# Residue replacements in a minibinder against HscA

The target is the Fe-S protein assembly chaperone HscA from Alphaproteobacteria.

Target sequence: MLAVSAEERTTGVAQRIEVKPSYGLSHDDMADMLYDSLEYAEADVTQRLLVEARVEARRNLLALEAALANDGSLLAAAERATLDAARSHLEAAVSGEDRDAINAAAEALEGLSKPFAERRMDRGIREALAGLSVGELESRVGE

Starting binder sequence: SSSFFEELERFMAELDNLTSRLKAAARRAKGGDEESEDEILEILREIKELAEQFRAFLRRRSQ

Predicted structure:
């Protein structure tokens, strides 16, 4: 025990603050403190990444739900069932602790939704062009 | 980074905006406003560009 009595740190916390150069703390003790700090940092980063993946997945699910409410008629029943199954798979992954599973389920849902996205764009363009034709017809009638 | 569905929503919102502008320009053109025909052409070009960007966006997410 060094003169400071490192054992007065029987709670363990105070000894980890000790200055290494002058005494007492072995290289192993300092390595232990650094390892604990690395474990905390790893756990913290891991948890933050998981939370971020959950948040993003939930935003994606909300956006797709709104799209289906607005434009679901563009899908055949089988296509809708396929998307609903992929949505449920992502929801299940979000409830878990596996970030890679969340990301994989999200990517699968993205891939399955591309034909839906294309039809939405095509429908929107057709509606824009139809609006132009109506405006031109009304002008001719007013002559 | 933006999610796939967030970017999709941006494309759809921009198309809605262009559609609204196109309809307004069409109404002004039927009322005899000559400058509205140039605006209609510009908006149609913007919709074409949006559609091209949309196709590229979907292709990037495929890889």
């Amino acid at each position: 025990m060094l003169a400071v009595s490192a054992e007065e740190r029987t709670t363990g916390v105070a000894q980890r603050i000790e200055v290494k150069p002058s005494y007492g703390l072995s290289h192993d003790d300092m390595a232990d403190m650094l390892y604990d700090s690395l474990e905390y940092a790893e756990a913290d980063v891991t948890q933050r990444l998981l939370v971020e993946a959950r948040v993003e997945a939930r935003r994606n699910l909300l956006a797709l739900e709104a799209a289906l409410a607005n434009d679901g008629s563009l899908l055949a029943a089988a296509e809708r069932a396929t998307l609903d199954a992929a949505r449920s798979h992502l929801e299940a992954a979000v409830s878990g602790e596996d970030r890679d599973a969340i990301n994989a389920a999200a990517e699968a849902l993205e891939g399955l939704s591309k034909p839906f996205a294309e039809r939405r764009m095509d429908r929107g363009i057709r509606e824009a062009l139809a609006g132009l034709s109506v405006g031109e017809l009304e002008s001719r009638v007013g002559e | 980074s933006s999610s796939f569905f967030e970017e999709l929503e941006r494309f759809m919102a921009e198309l809605d905006n262009l559609t609204s502008r196109l309809k307004a320009a069409a109404r002004r053109a039927k009322g005899g406003d000559e400058e509205s025909e140039d605006e209609i052409l510009e908006i149609l070009r913007e919709i074409k560009e949006l559609a091209e960007q949309f196709r590229a966006f979907l292709r990037r997410r495929s890889q």

All structures and binding effects here are model predictions, so experiments might show something different.

## R61Y

After R61Y, does the binder hold the target more or less avidly?

Result: Less avidly, by prediction. In the binder's second helix, R61 forms a salt bridge with target E110 and a backbone hydrogen bond with target K114. Tyrosine keeps the hydrogen bond but has no positive charge to offer the glutamate, which probably explains the loss. The starting design remains the parent sequence.

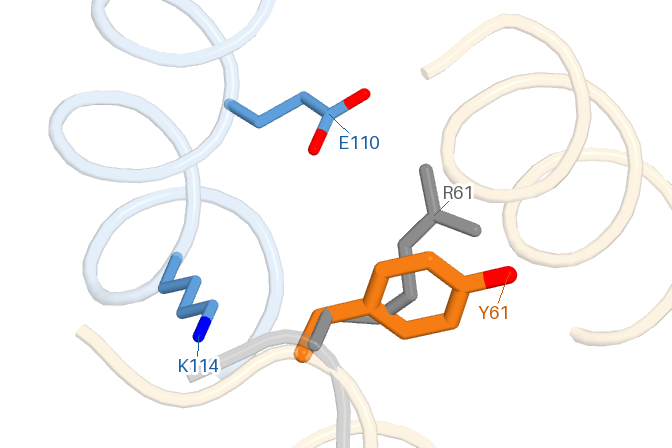
R61Y beside target E110 and K114, with the old side chain in gray, the new one in orange and target residues in blue. Here and below, any dashes link polar atoms that lie close in one sampled model; some don't hold up in repeat predictions, and the text doesn't count them.

## M12L

Is the M12L mutant a stronger binder?

Result: No, it is predicted to be weaker, so M12 stays. At this position in the binder's first helix, both side chains lie against target R120 and M121, and the contacts alone do not explain the difference. Long, flexible methionine may follow this surface better than branched leucine.

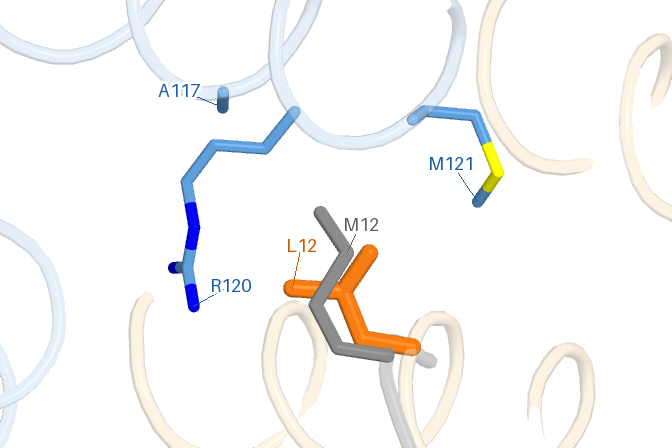
M12L with target A117, R120 and M121.

## F54V

Does F54V cost us anything in binding?

Result: Yes, the predicted loss is large, and F54 is retained. Its ring extends from the binder's second helix across target A117, E118 and M121, whereas valine reaches only M121. New contacts elsewhere, including binder L15 with target M121, do not compensate. This patch appears to need a broad hydrophobic side chain.

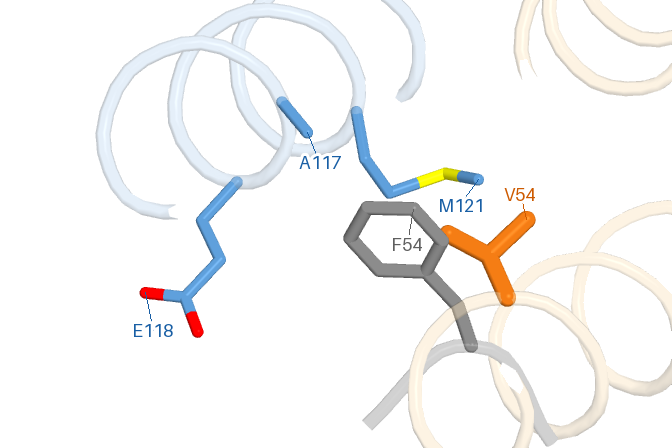
F54V with target A117, E118 and M121.

## F5Y

Can the F5Y mutant out-bind the parent sequence?

Result: No, the prediction is a tie, and F5 stays. This first-helix residue nestles among target N60, L64, L109, E110 and S113. Tyrosine gives up target L109 and E110 but meets A63 and hydrogen-bonds to S113, so the gains may offset the losses.

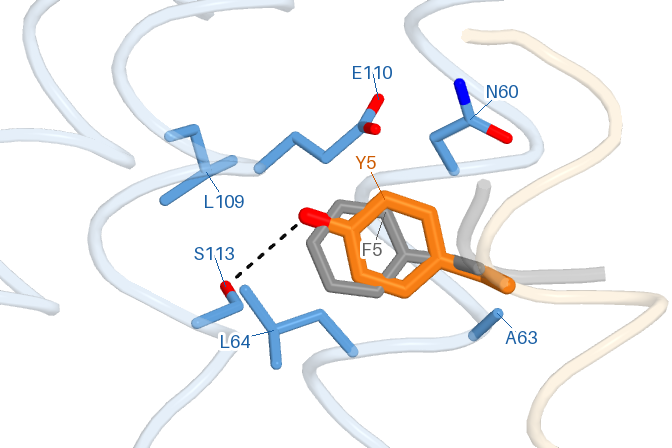
F5Y among target N60, A63, L64, L109, E110 and S113.

## S3T

Does S3T tend to improve or spoil binding?

Result: It tends to improve predicted binding. In the binder's N-terminal loop, S3 touches target E56 and hydrogen-bonds to target N60. Threonine preserves both interactions and, with its extra methyl group, also rests against target R59 and N60.

Backbone hydrogen bonds appear nearby, linking binder S1 to target R59 and binder F4 and F5 to target N60. The branched side chain may steady the entry into the first helix. This mutant becomes the parent sequence.

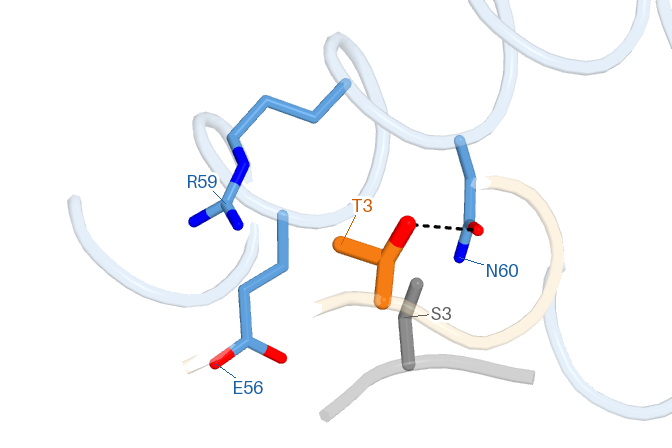
S3T with target E56, R59 and N60.

## S1M

How would S1M change the binder's engagement with the target?

Result: It leaves modelled engagement unchanged, and S1 is kept. At the tip of the binder's loop, either residue makes a backbone hydrogen bond to target R59. Methionine finds no further partner, suggesting that the side chain matters little here.

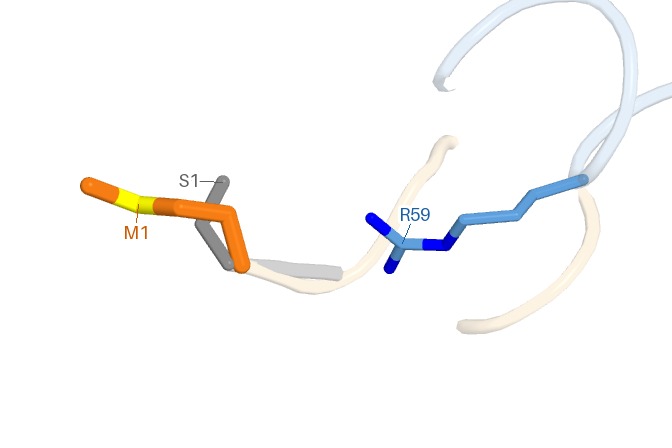
S1M beside target R59.

## L41N

After L41N, does the binder grip the target more or less avidly?

Result: More avidly, the prediction suggests. L41, in the binder's second helix, has no lasting target contact. Asparagine meets target R140, as do binder I40 and L44, while binder E37 forms a salt bridge with it. In exchange, binder L15, K23 and I40 lose touch with target M121, G131 and L132, respectively.

The new contacts may contribute, but with so much shifting, the cause is uncertain. N41 joins T3 in the parent sequence.

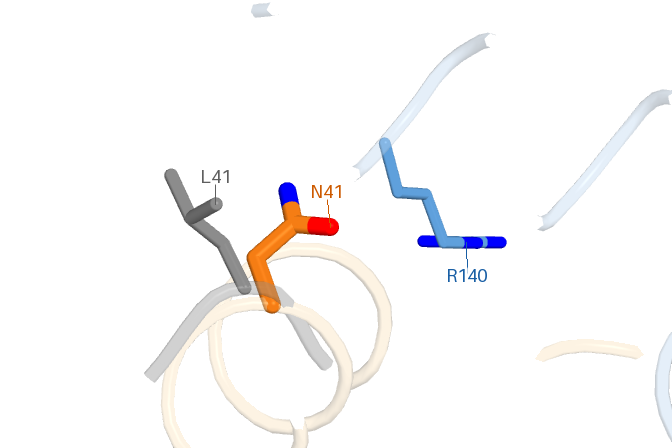
L41N beside target R140.

## F5V

Does F5V make a stronger binder?

Result: No, a weaker one is predicted, so F5 remains. In the parent sequence its ring touches target N60, A63, L64, L109, E110 and S113, but valine reaches only N60. The binder's loop also loses its hold on target R59 and the hydrogen bond from T3 to target N60. Valine is probably too short to fill this partly hydrophobic site.

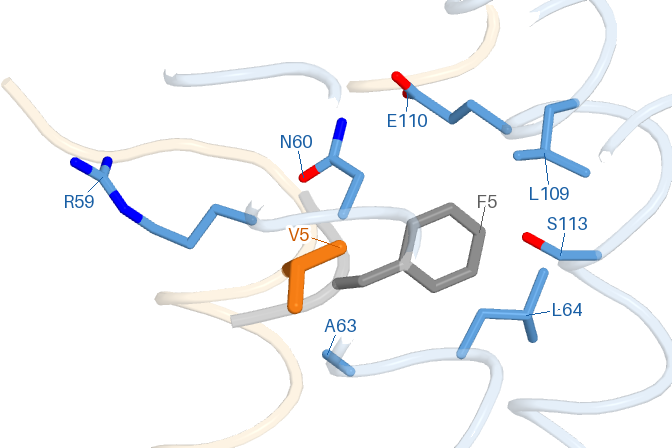
F5V with target R59, N60, A63, L64, L109, E110 and S113.

## N41S

Does N41S cost us any binding?

Result: No, predicted binding holds. Serine gives up the contact with target R140 and only grazes target E143, while binder S62 loses its hydrogen bond to target K114. Direct contact between binder position 41 and the arginine therefore seems dispensable. With nothing gained, N41 stays.

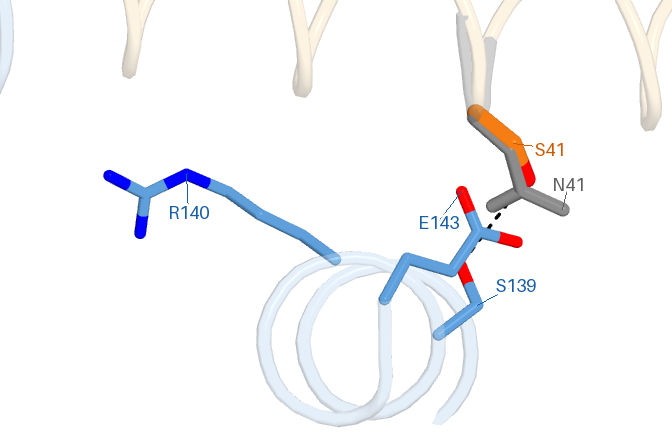
N41S with target S139, R140 and E143.

## E37D

Can the E37D mutant bind better than the parent sequence?

Result: No, they are predicted to tie, and E37 is kept. This second-helix glutamate makes a salt bridge and a backbone hydrogen bond with target R140. The shorter aspartate has the same charge but no persistent target contact, suggesting that the bridge contributes little overall.

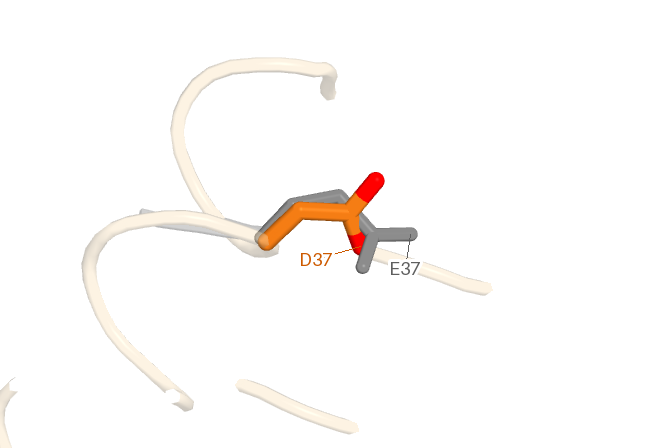
E37D with the old binder laid onto the new pose, and no target residue near enough to draw.

## E37Y

Would you expect E37Y to improve binding or spoil it?

Result: It is predicted to do neither and is not adopted. Tyrosine trades the glutamate's polar interactions for packing against target L137 and R140. Binder E34 takes over the salt bridge to that arginine, while binder I40, N41 and L44 let go of it, and I40 meets target L132 and V141. This region seems to allow several comparable arrangements.

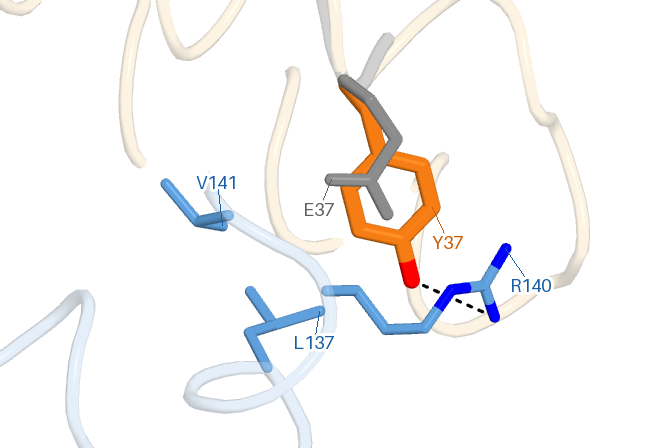
E37Y with target L137, R140 and V141.

## R55Q

What does R55Q do to the binder's engagement with the target?

Result: Computed engagement is unchanged, and R55 stays. This second-helix arginine pairs with target D122 in the starting design but has no stable partner in the current parent sequence. Glutamine merely brushes target E118, so there is apparently little to lose or gain.

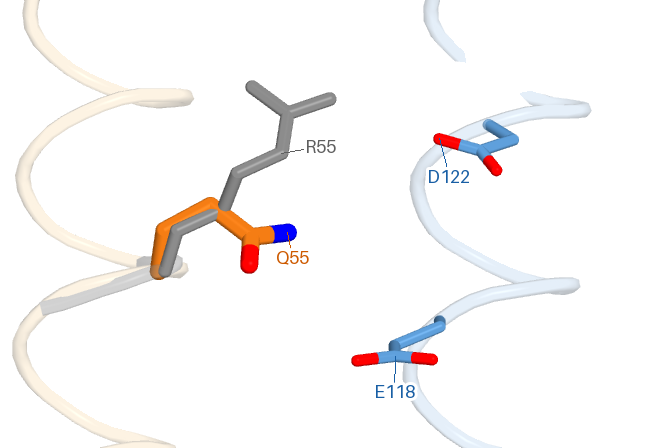
R55Q with target E118 and D122.

## N41F

After N41F, is the target bound more or less avidly?

Result: Apparently neither; predicted binding looks unchanged. Phenylalanine leans on target R140 as asparagine does, although binder L44 loses contact with that arginine. A large aromatic ring seems to offer no advantage over a small amide here, and N41 is retained.

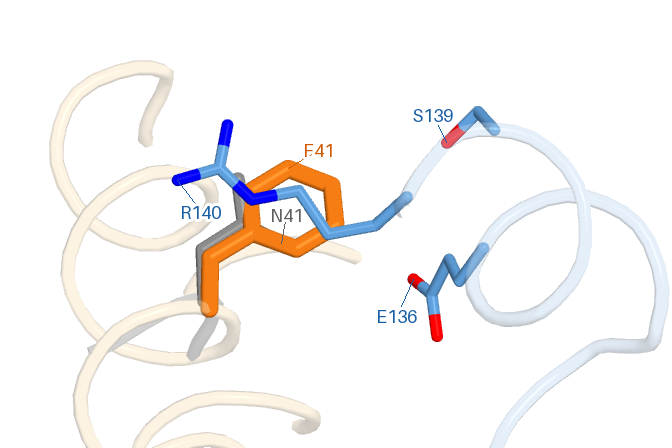
N41F with target E136, S139 and R140.

## N41I

Is the N41I mutant a stronger binder?

Result: No, it is expected to bind about as well, so N41 stays. Isoleucine only skims target R140, binder I40 and L44 lose that partner, and L44 also leaves target L132. Since serine, phenylalanine and isoleucine all match asparagine, neither polarity nor contact with the arginine explains the earlier gain over leucine.

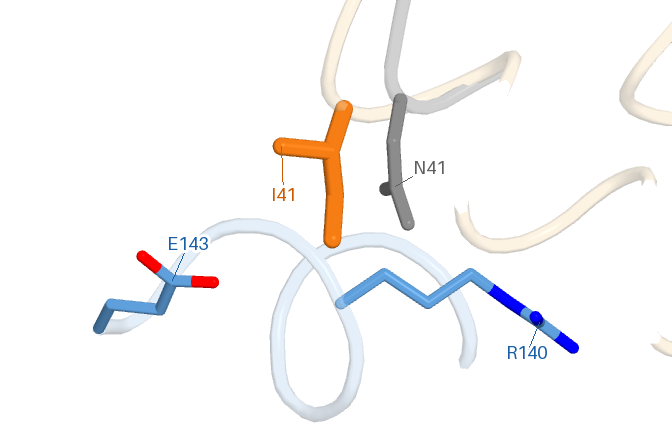
N41I with target R140 and E143.

## I47K

Does I47K carry a cost in binding?

Result: Yes, predicted binding falls steeply, and I47 is kept. From the binder's second helix, it sits against target I125. Lysine still touches I125 and also reaches target A128, but it brings a charge to a hydrophobic patch, where shedding water is probably costly. Farther away, binder S1 and T3 lose target R59, and binder F5 loses its backbone hydrogen bond to target N60.

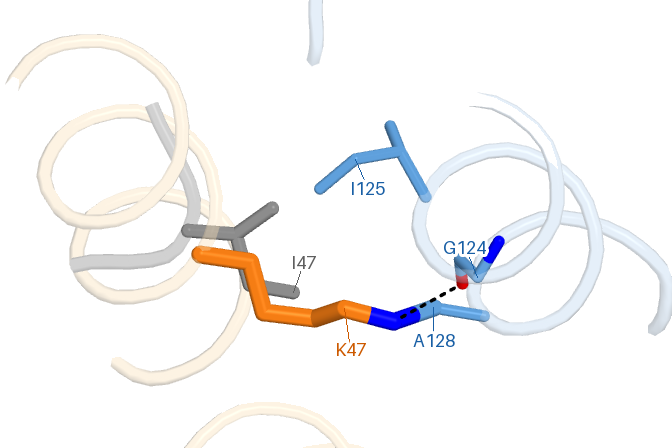
I47K with target G124, I125 and A128.

## E9Y

Can the E9Y mutant out-bind the parent sequence?

Result: No, it falls far short in the prediction, so E9 stays. This first-helix glutamate forms a salt bridge with target R120, whereas neutral tyrosine finds no lasting partner. The same contacts of binder S1, T3 and F5 disappear as with I47K. The charge pair may help position the first helix and its preceding loop.

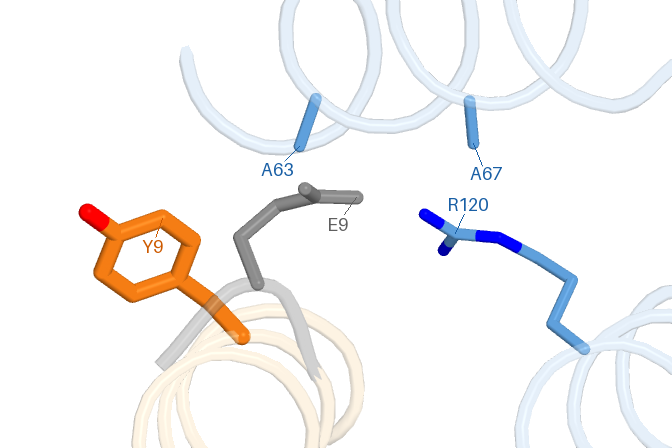
E9Y with target A63, A67 and R120.

## E37L

Does E37L tend to help or harm binding?

Result: Neither, according to the prediction, and E37 remains. Leucine rests against target R140 without a salt bridge, while binder I40 and L44 lose that arginine and L44 loses target L132. Together with the aspartate and tyrosine mutants, this suggests that binder position 37 needs no particular charge or shape.

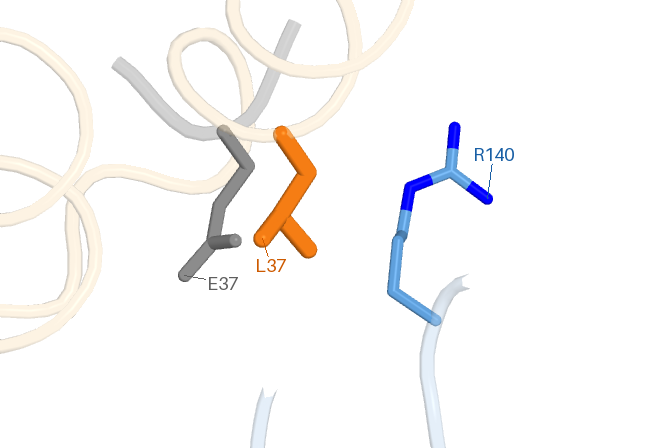
E37L beside target R140.

## F5M

How would F5M alter engagement with the target?

Result: Predicted engagement stays level, and F5 is kept. Methionine retains target N60, L64 and S113 but misses A63, L109 and E110, while binder R61 gains packing against target E110. With tyrosine tolerated and valine not, reach and bulk appear to matter more here than an aromatic ring.

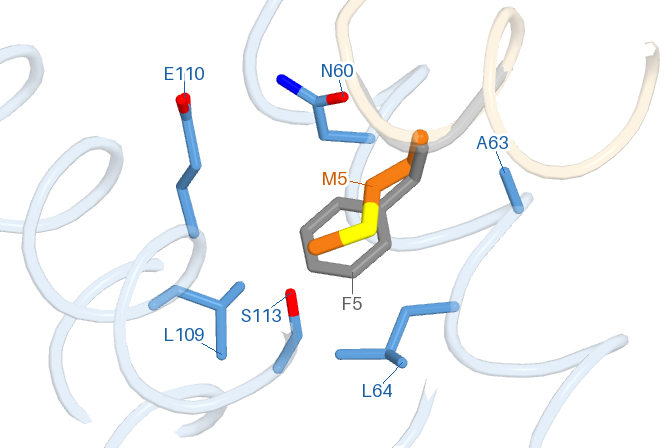
F5M among target N60, A63, L64, L109, E110 and S113.

## L8I

After L8I, does the binder hold the target more or less avidly?

Result: More avidly, by prediction, and I8 enters the parent sequence. Both residues touch target A117 from the binder's first helix, and elsewhere binder F54 loses contact with target E118. These contacts do not explain the gain. Isoleucine branches closer to the backbone and may fit more snugly against the small alanine.

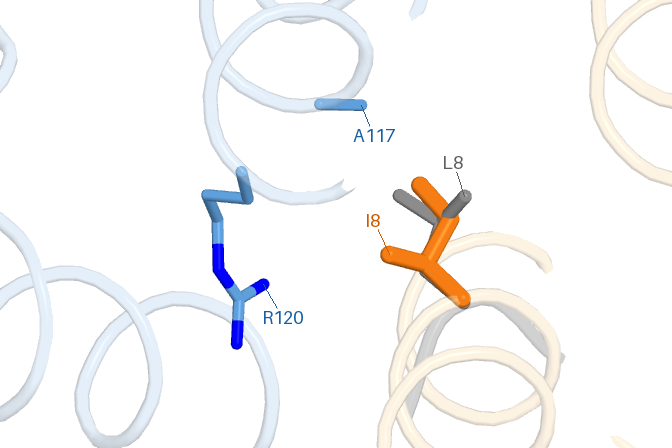
L8I with target A117 and R120.

## What HscA wants from a binder

The best design combines S3T/L8I/L41N. It is predicted to bind far better than the starting design, with a confidently modelled interface.

Final binder sequence: SSTFFEEIERFMAELDNLTSRLKAAARRAKGGDEESEDEINEILREIKELAEQFRAFLRRRSQ

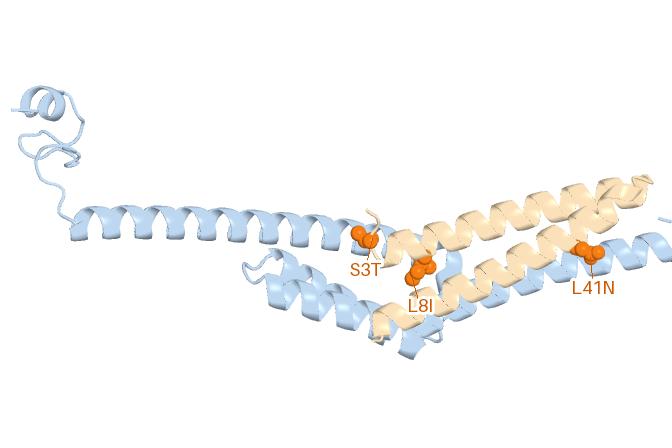
The whole final complex, with the target in pale blue, the binder in pale orange and side chains that differ from the start as orange spheres.

The predictions favor a largely hydrophobic face, built from both binder helices, lying along the target's helices. Binder position 5 suits a long or aromatic side chain that reaches target L64 and S113. Around target A117 and M121, the preferred binder residues are isoleucine at 8, methionine at 12 and phenylalanine at 54, with isoleucine at 47 against target I125. Binder L15, T19, L22, I40 and L44 extend this face toward target L132, though their side-chain preferences are untested.

The favored polar anchors are threonine at binder position 3, hydrogen-bonded to target N60, glutamate at 9 opposite target R120, and arginine at 61 opposite target E110. Binder positions 1, 37 and 55 look tolerant, and position 41 does about equally well with every residue tried except the original leucine. Contacts with target R140 come and go and are not a steady part of the final interface, making them a doubtful foundation.

The predictions argue against shrinking binder F5 or F54 to valine, exchanging M12 for leucine, replacing the charge of E9 or R61 with tyrosine, or placing lysine against the hydrophobic surface at target I125.